Biochemist: The target is the EIIB domain of the N-acetylmuramic acid-specific PTS component EIIBC from Shigella dysenteriae serotype 1. Its site spans helices, neighbouring loops and the C-terminal tail. The binder is an antibody Fv, numbered sequentially along each chain.

Target: MAKEISSELLNTILTRVGGPGNIASCGNCMTRLRLGVHDSSLVDPNIKTLEGVKGVILTSDQVQVVFGPGKAHRATKAMSELLGEAPVQ

Starting Fv: VH: QVQLVQSGAEVKKPGSSVKVSCKASGGSIRLAKVHWVRQAPGQGLEWMGGIYQFFGKTDYNQRFKGRVTITADESTSTAYMELSSLRSEDTAVYYCARGDIRSYPPKGMVYWGQGTLVTVSS VL: DIVMTQTPLSLSVTPGQPASISCRSSQSLLDSKGYTYLHWYLQKPGQSPQLLIYFVSNRASGVPDRFSGSGSGTDFTLKISRVEAEDVGVYYCMQHLQLPLTFGQGTKLEIK

Backbone model:
Amino acid sequence: MAKEISSELLNTILTRVGGPGNIASCGNCMTRLRLGVHDSSLVDPNIKTLEGVKGVILTSDQVQVVFGPGKAHRATKAMSELLGEAPVQ
Amino acid sequence: QVQLVQSGAEVKKPGSSVKVSCKASGGSIRLAKVHWVRQAPGQGLEWMGGIYQFFGKTDYNQRFKGRVTITADESTSTAYMELSSLRSEDTAVYYCARGDIRSYPPKGMVYWGQGTLVTVSS
Amino acid sequence: DIVMTQTPLSLSVTPGQPASISCRSSQSLLDSKGYTYLHWYLQKPGQSPQLLIYFVSNRASGVPDRFSGSGSGTDFTLKISRVEAEDVGVYYCMQHLQLPLTFGQGTKLEIK
């Protein structure tokens, strides 16, 4: 059985990227959860030590969490459902 | 679309307590800070405190220290404010308000409940 | 506590004319990252407050462009370029720099 993306993992990712407020966008490619962030200085680089995370790529405005094929899409869907709302102007 | 719906008006005697609820639909109460603001008749707005359940953080205005308890229940998407040892000057409309989830830095109080009138009289 | 002081406390305006509301904080609202934590709210008669302007000058969603905010440090201004009947209510400034969050006393806008 493939492991589901746990709420504990999602909450930990949110904490390490500086909280739900720091998320500007949520998407994925085949292998990566792609989180746009408002302030990259709030990101804790220890994301890479999380269960099921194969790597982390940090750019000036994104945190990309490498899960591998299949898991990236499931992680993105789960995170999008958890966050729900787009930013309000 | 986020909506905050508060419990109905209450009439209370001095010395009692009131617990006002604030139910969110179309959005989370855990992932954004929920504030409580009151407005006495003909007066301005006064911040009472807030809860950011995601971080396990509750903050209170020192003016209400010891009388206000703010909680949240994720399973019902409901925040609560309880004010104890009521006095006549606690007669006011009590609002809940929530910030945005994906907003940094915070833009203040974006979504507001309809308000709950609490009248304290003997 | 940061004290927020509004002037005037009451304002009566002919429709189509401009209005200006001043807000002063007892200390600077600028943070180390360059954000100024001053927000404006409008409470229309019989309604809950609504966010109007955030971070001094940014209009909230759905707010007409006749509303503008300006200022820095401790001195802030809300302007309405042409007042309309729907603009009546009480305007509040609020600081979000530090707890407790504090509001100005409010400025009641009326149509004459």

Structural biologist: All structures and effects of edits here come from computational prediction, not measurement. Each step is made from, and compared with, the best design so far, called the template.

Biochemist: What do VH I101F, R102K and Y104Q do together in CDR-H3?

Structural biologist: VH I101 touches target G21, L83 and E85; VH R102 reaches target I23, H38, L83, E85 and P87; VH Y104 meets target G21, H38, D39 and L42. The combination is predicted to weaken binding. The lysine pairs with target E85, while VH R98 loses that salt bridge. Reduced packing may be responsible, but no single edit can be blamed.

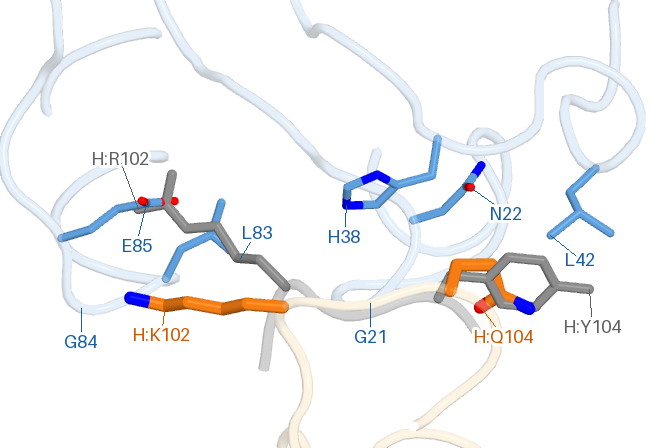
VH R102K and Y104Q near target H38, L42 and E85, with old side chains gray, new ones orange and target residues blue. Only one of the repeated predictions is pictured each time, with dashes for its possible hydrogen bonds; the text follows the consensus of the predictions, so the two can differ.

Biochemist: What about VH T58L in CDR-H2?

Structural biologist: The threonine has no lasting target contact. Predicted binding is essentially unchanged, so the template stays. Leucine also sits clear of the target, which probably explains this.

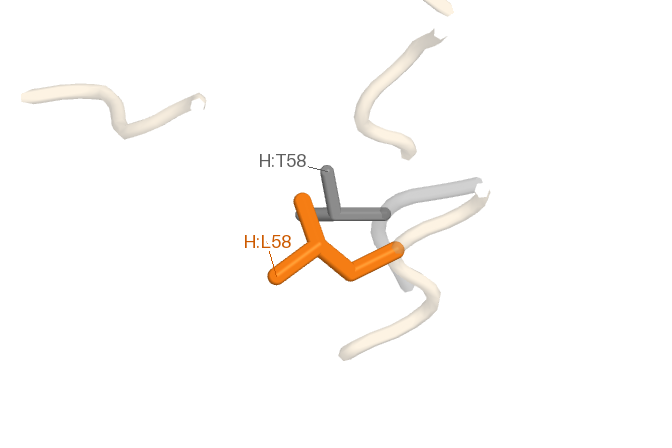
VH T58L, with no target residue close enough to draw.

Biochemist: And VH Y104R?

Structural biologist: The tyrosine lies against target H38, D39 and L42, with a backbone hydrogen bond to G21. The predicted effect is neutral. Arginine meets target N22, H38 and L42, so its flat guanidinium group may stand in for the ring.

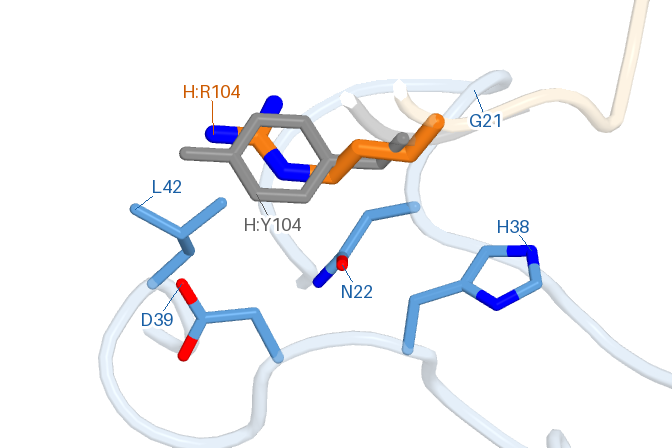
VH Y104R beside target N22, H38, D39 and L42.

Biochemist: How does VH K107F, in CDR-H3, fare?

Structural biologist: The lysine hydrogen-bonds to the backbone of target V88. The variant is predicted to bind about as tightly. Phenylalanine and VL Y54 both rest against that valine, apparently an even trade of polar for nonpolar contact.

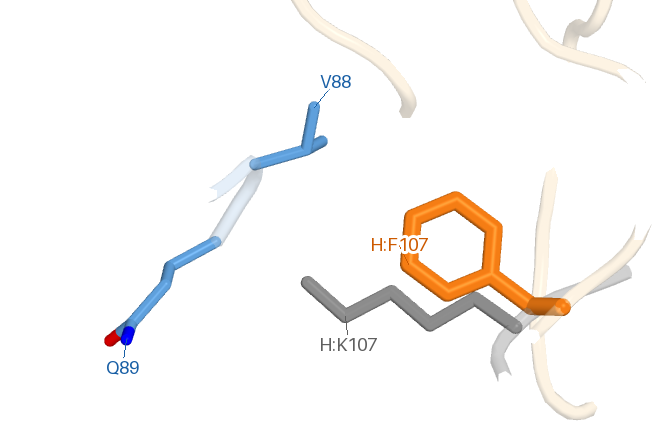
VH K107F beside target V88 and Q89.

Biochemist: What about VH F55R, T58L and D100H together?

Structural biologist: VH F55, in CDR-H2, covers target G19 and P20, VH T58 is clear of the target, and VH D100, in CDR-H3, grazes target V88. This step is predicted to impair binding severely, and the complex cannot be modelled reliably. Putting a charge against the glycine-proline loop is a plausible cause, though it is not isolated here.

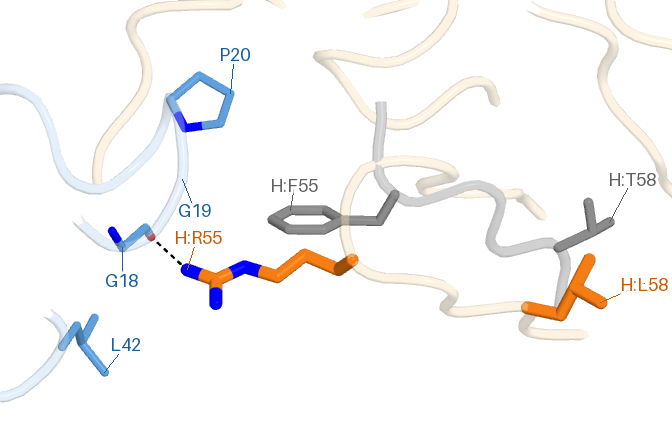
VH F55R and T58L with target G18, G19, P20 and L42.

Biochemist: And VH Y104H?

Structural biologist: The tyrosine contacts target G21, H38, D39 and L42. Predicted binding hardly moves. Histidine keeps contact with target H38 and L42, suggesting that a smaller ring suffices.

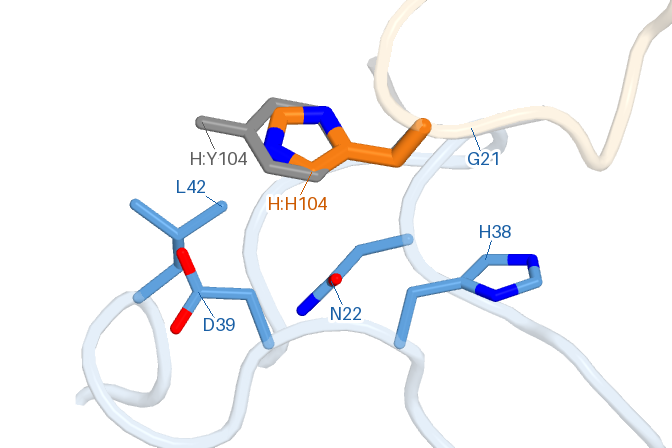
VH Y104H near target H38, D39 and L42.

Biochemist: What happens with VH F54Y, D100H and K107Y?

Structural biologist: VH F54, in CDR-H2, sits against target N11, L14, T15 and P20. VH D100 grazes target V88, whose backbone bonds to VH K107. The predicted effect is neutral, leaving the starting design as the template. VH Y54 hydrogen-bonds to target N11 and T15, and the other new rings meet target V88. The added bonds may only repay the cost of displacing water.

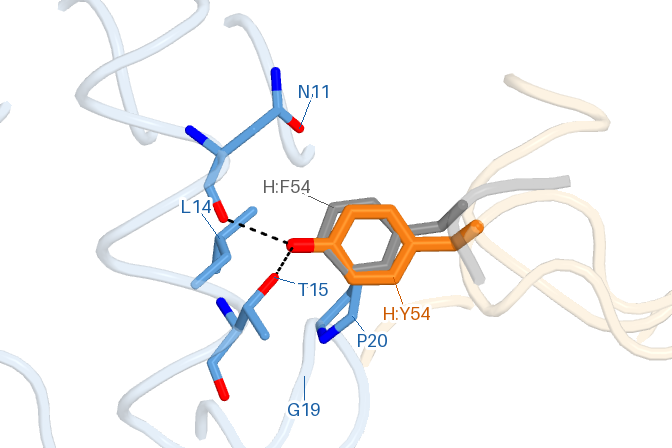
VH F54Y beside target N11, L14, T15 and P20.

Biochemist: And VH D100R alone?

Structural biologist: The aspartate only brushes target V88. The edit is predicted to strengthen binding and enters the template. Arginine lies against that valine, while hydrogen bonds appear between the VH I101 backbone and target E85, and between VH Y104 and target D39. A long, positive side chain probably suits the tail around target E85 better than an acid does.

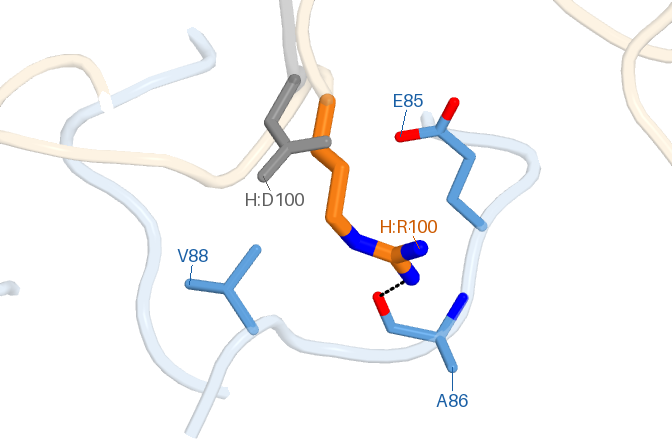
VH D100R near target E85, A86 and V88.

Biochemist: What about VH S28A and R30Y in CDR-H1, together with VH F54L?

Structural biologist: VH S28 has no persistent contact, VH R30 hydrogen-bonds to target N11, and VH F54 now touches target L14, T15 and P20. The variant is predicted to bind more tightly, so all three edits are carried forward. The alanine stays clear, the tyrosine both bonds to and leans on target N11, and the leucine meets target N11 and P20. VH F55 gains contact with target T15 and G18, perhaps because its smaller neighbour leaves room, but this step cannot apportion credit.

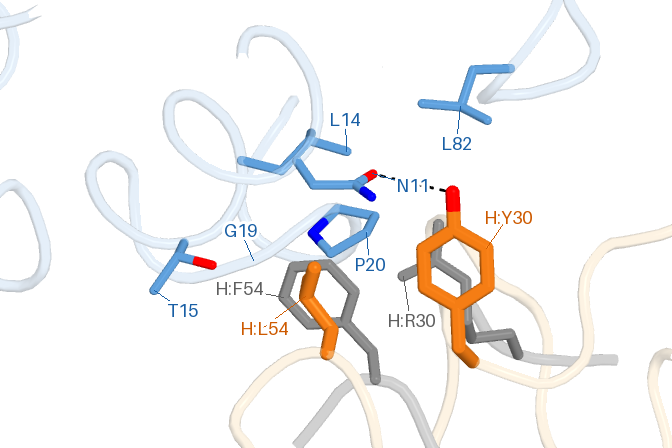
VH F54L and R30Y near target N11, T15 and P20.

Biochemist: How does VH L54N fare?

Structural biologist: The leucine touches target N11 and P20. The predicted effect is strongly negative, with no dependable arrangement of the complex. Asparagine is similar in size but polar, which suggests that this spot needs nonpolar surface.

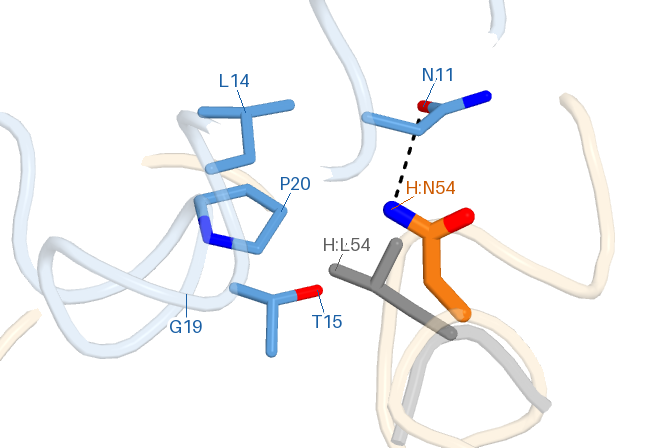
VH L54N with target N11, T15 and P20.

Biochemist: And VH R102T?

Structural biologist: The arginine hydrogen-bonds to the backbone of target I23 and A24, touches L83 and forms a salt bridge with E85. The edit is predicted to weaken binding greatly. Threonine retains only target L83, presumably lacking the reach and charge for the rest.

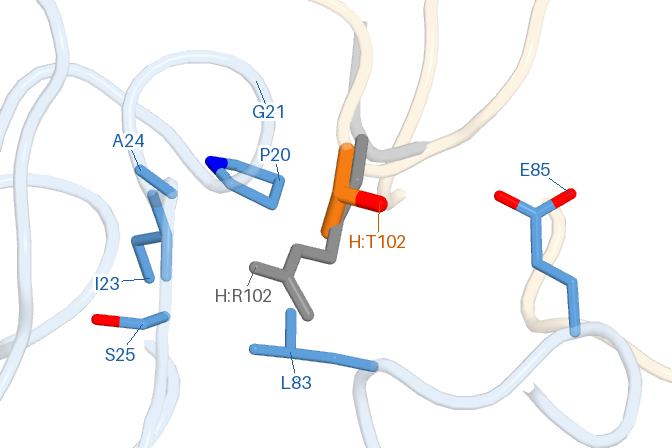
VH R102T near target I23, A24, L83 and E85.

Biochemist: What does VH L54R do?

Structural biologist: The leucine again starts against target N11 and P20. The variant is predicted to bind far more weakly, and its placement is uncertain. A long, charged side chain probably fits this patch poorly.

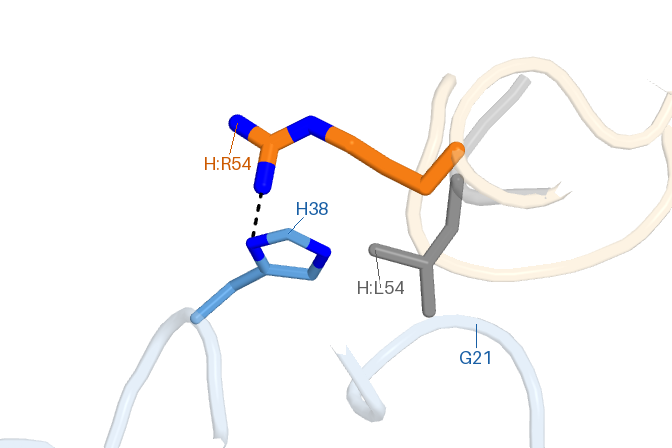
VH L54R, with the old binder laid onto the new pose, near target G21 and H38.

Biochemist: What about VH Y52I in CDR-H2?

Structural biologist: The tyrosine just skims target G19 and P20. The edit is predicted to impair binding. Isoleucine makes no lasting contact, but so small a loss does not readily explain the result.

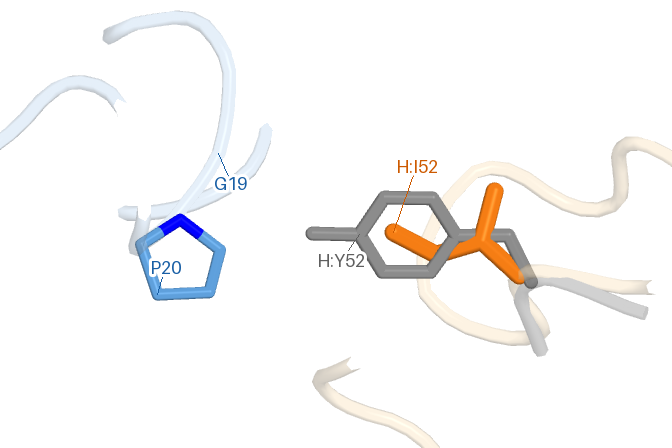
VH Y52I near target G19 and P20.

Biochemist: And VH F55T?

Structural biologist: The ring covers target T15, G18 and G19. The predicted effect is large and negative. Threonine loses these contacts, probably because it is too short to reach the backbone that the glycines leave exposed.

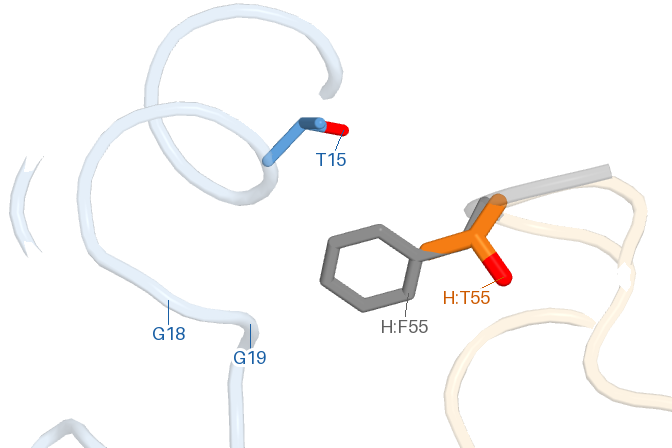
VH F55T beside target T15, G18 and G19.

Biochemist: What happens with VH P106D in CDR-H3?

Structural biologist: The proline makes no sustained target contact. The edit is predicted to improve binding and joins the template. Aspartate makes none either, so contacts do not explain the gain; an effect on loop shape is only a guess.

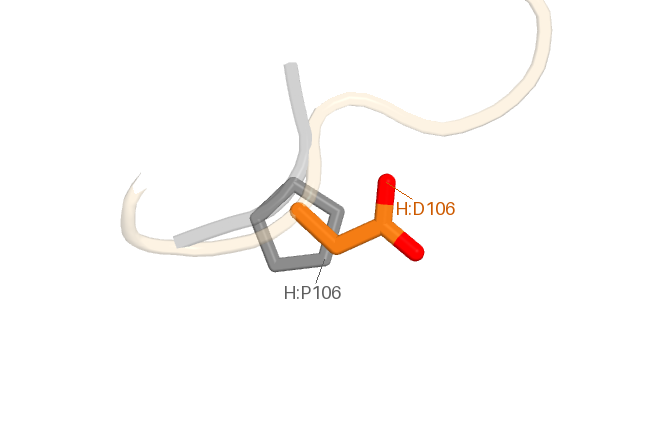
VH P106D, with no target residue near enough to show.

Biochemist: And VH L54F, restoring the original residue?

Structural biologist: The leucine now touches target N11, T15 and P20. The reversal is predicted to weaken binding sharply. Phenylalanine adds target L14, but VH Y30 stops leaning on target N11, and VH F55 loses target T15 and G18. In this template, the larger ring seems to displace its neighbours.

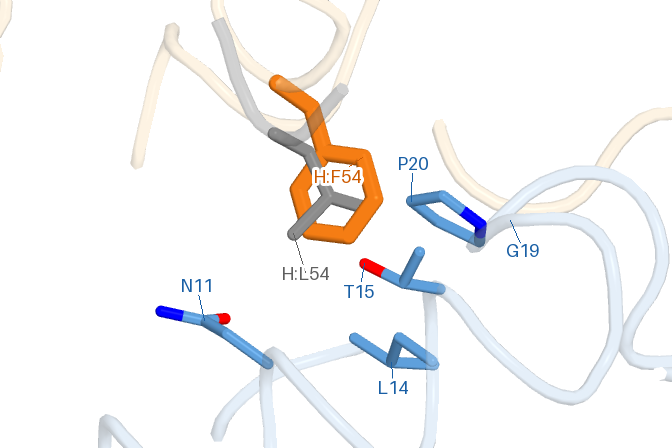
VH L54F beside target N11, L14, T15 and P20.

Biochemist: How about VH F55L?

Structural biologist: The phenylalanine lies over target T15, G18 and G19. Predicted binding stays about level, and the template is unchanged. Leucine covers the same residues, so hydrophobic bulk appears to matter more than aromaticity. VH Y104 also loses its hydrogen bond to target D39.

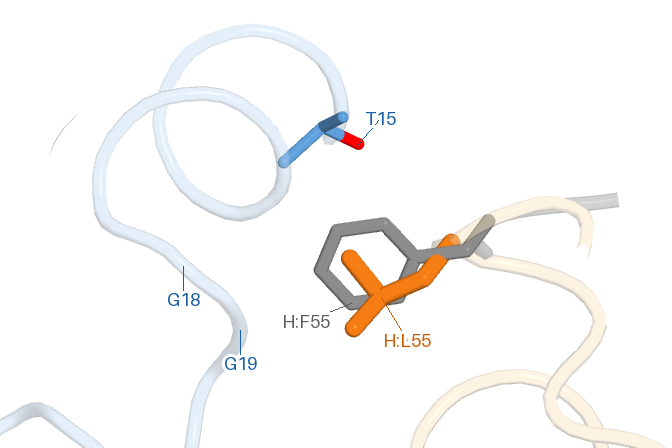
VH F55L beside target T15, G18 and G19.

Biochemist: And VH Y104Q by itself?

Structural biologist: The tyrosine rests against target H38 and D39 and hydrogen-bonds to the latter. The variant is predicted to bind much more weakly. Glutamine keeps only target H38. Since arginine and histidine are tolerated in the starting design, losing a broad, flat group may matter more than losing the hydrogen bond.

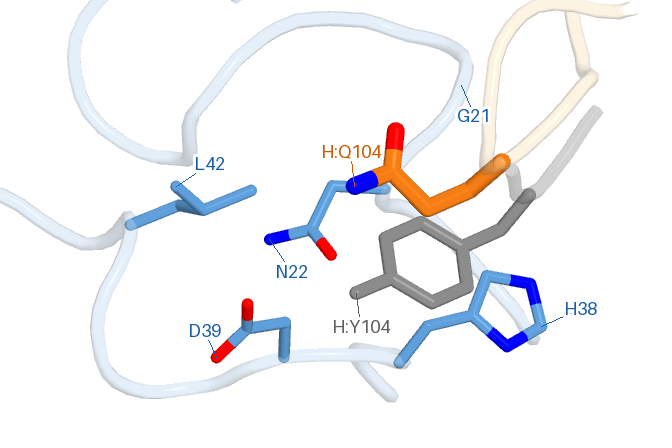
VH Y104Q near target H38, D39 and L42.

Biochemist: Which design comes out best?

Structural biologist: The one carrying VH S28A, R30Y, F54L, D100R and P106D, with VL unchanged. It is predicted to bind far more tightly than the start, and its interface is modelled with confidence.

Final Fv: VH: QVQLVQSGAEVKKPGSSVKVSCKASGGAIYLAKVHWVRQAPGQGLEWMGGIYQLFGKTDYNQRFKGRVTITADESTSTAYMELSSLRSEDTAVYYCARGRIRSYPDKGMVYWGQGTLVTVSS VL: DIVMTQTPLSLSVTPGQPASISCRSSQSLLDSKGYTYLHWYLQKPGQSPQLLIYFVSNRASGVPDRFSGSGSGTDFTLKISRVEAEDVGVYYCMQHLQLPLTFGQGTKLEIK

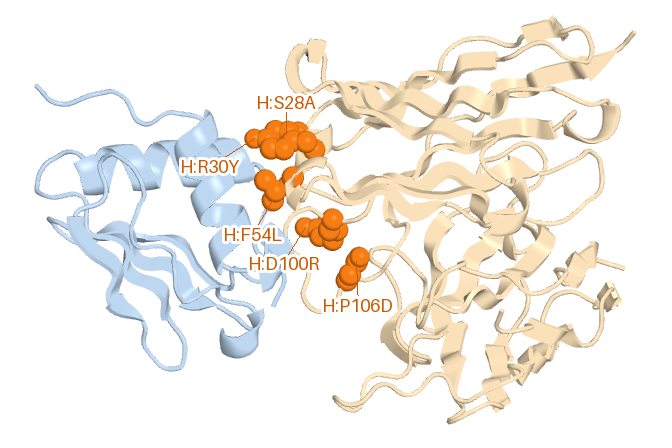
The final complex, with the target pale blue, the binder pale orange and side chains that differ from the start as orange spheres.

Biochemist: So what does this target want from a binder?

Structural biologist: Against the target stretch from N11 to P20, the predictions favor leucine at VH 54 and a sizeable hydrophobe, phenylalanine or leucine, at VH 55. VH Y30 and L31 sit alongside, though their individual worth is untested.

In CDR-H3 they favor arginine at VH 100 beside the target's tail, arginine at VH 102 to reach the backbone of target I23 and A24, and a broad, flat side chain such as tyrosine at VH 104 against target H38. Aspartate at VH 106 is favored for unclear reasons. The modelled interface also has a backbone bond from VH I101 to target G21, and salt bridges from VH R98 to target E85 and VL K33 to target D39.

The predictions argue against asparagine, arginine or a return to phenylalanine at VH 54, threonine at VH 55 or 102, glutamine at VH 104, and isoleucine at VH 52.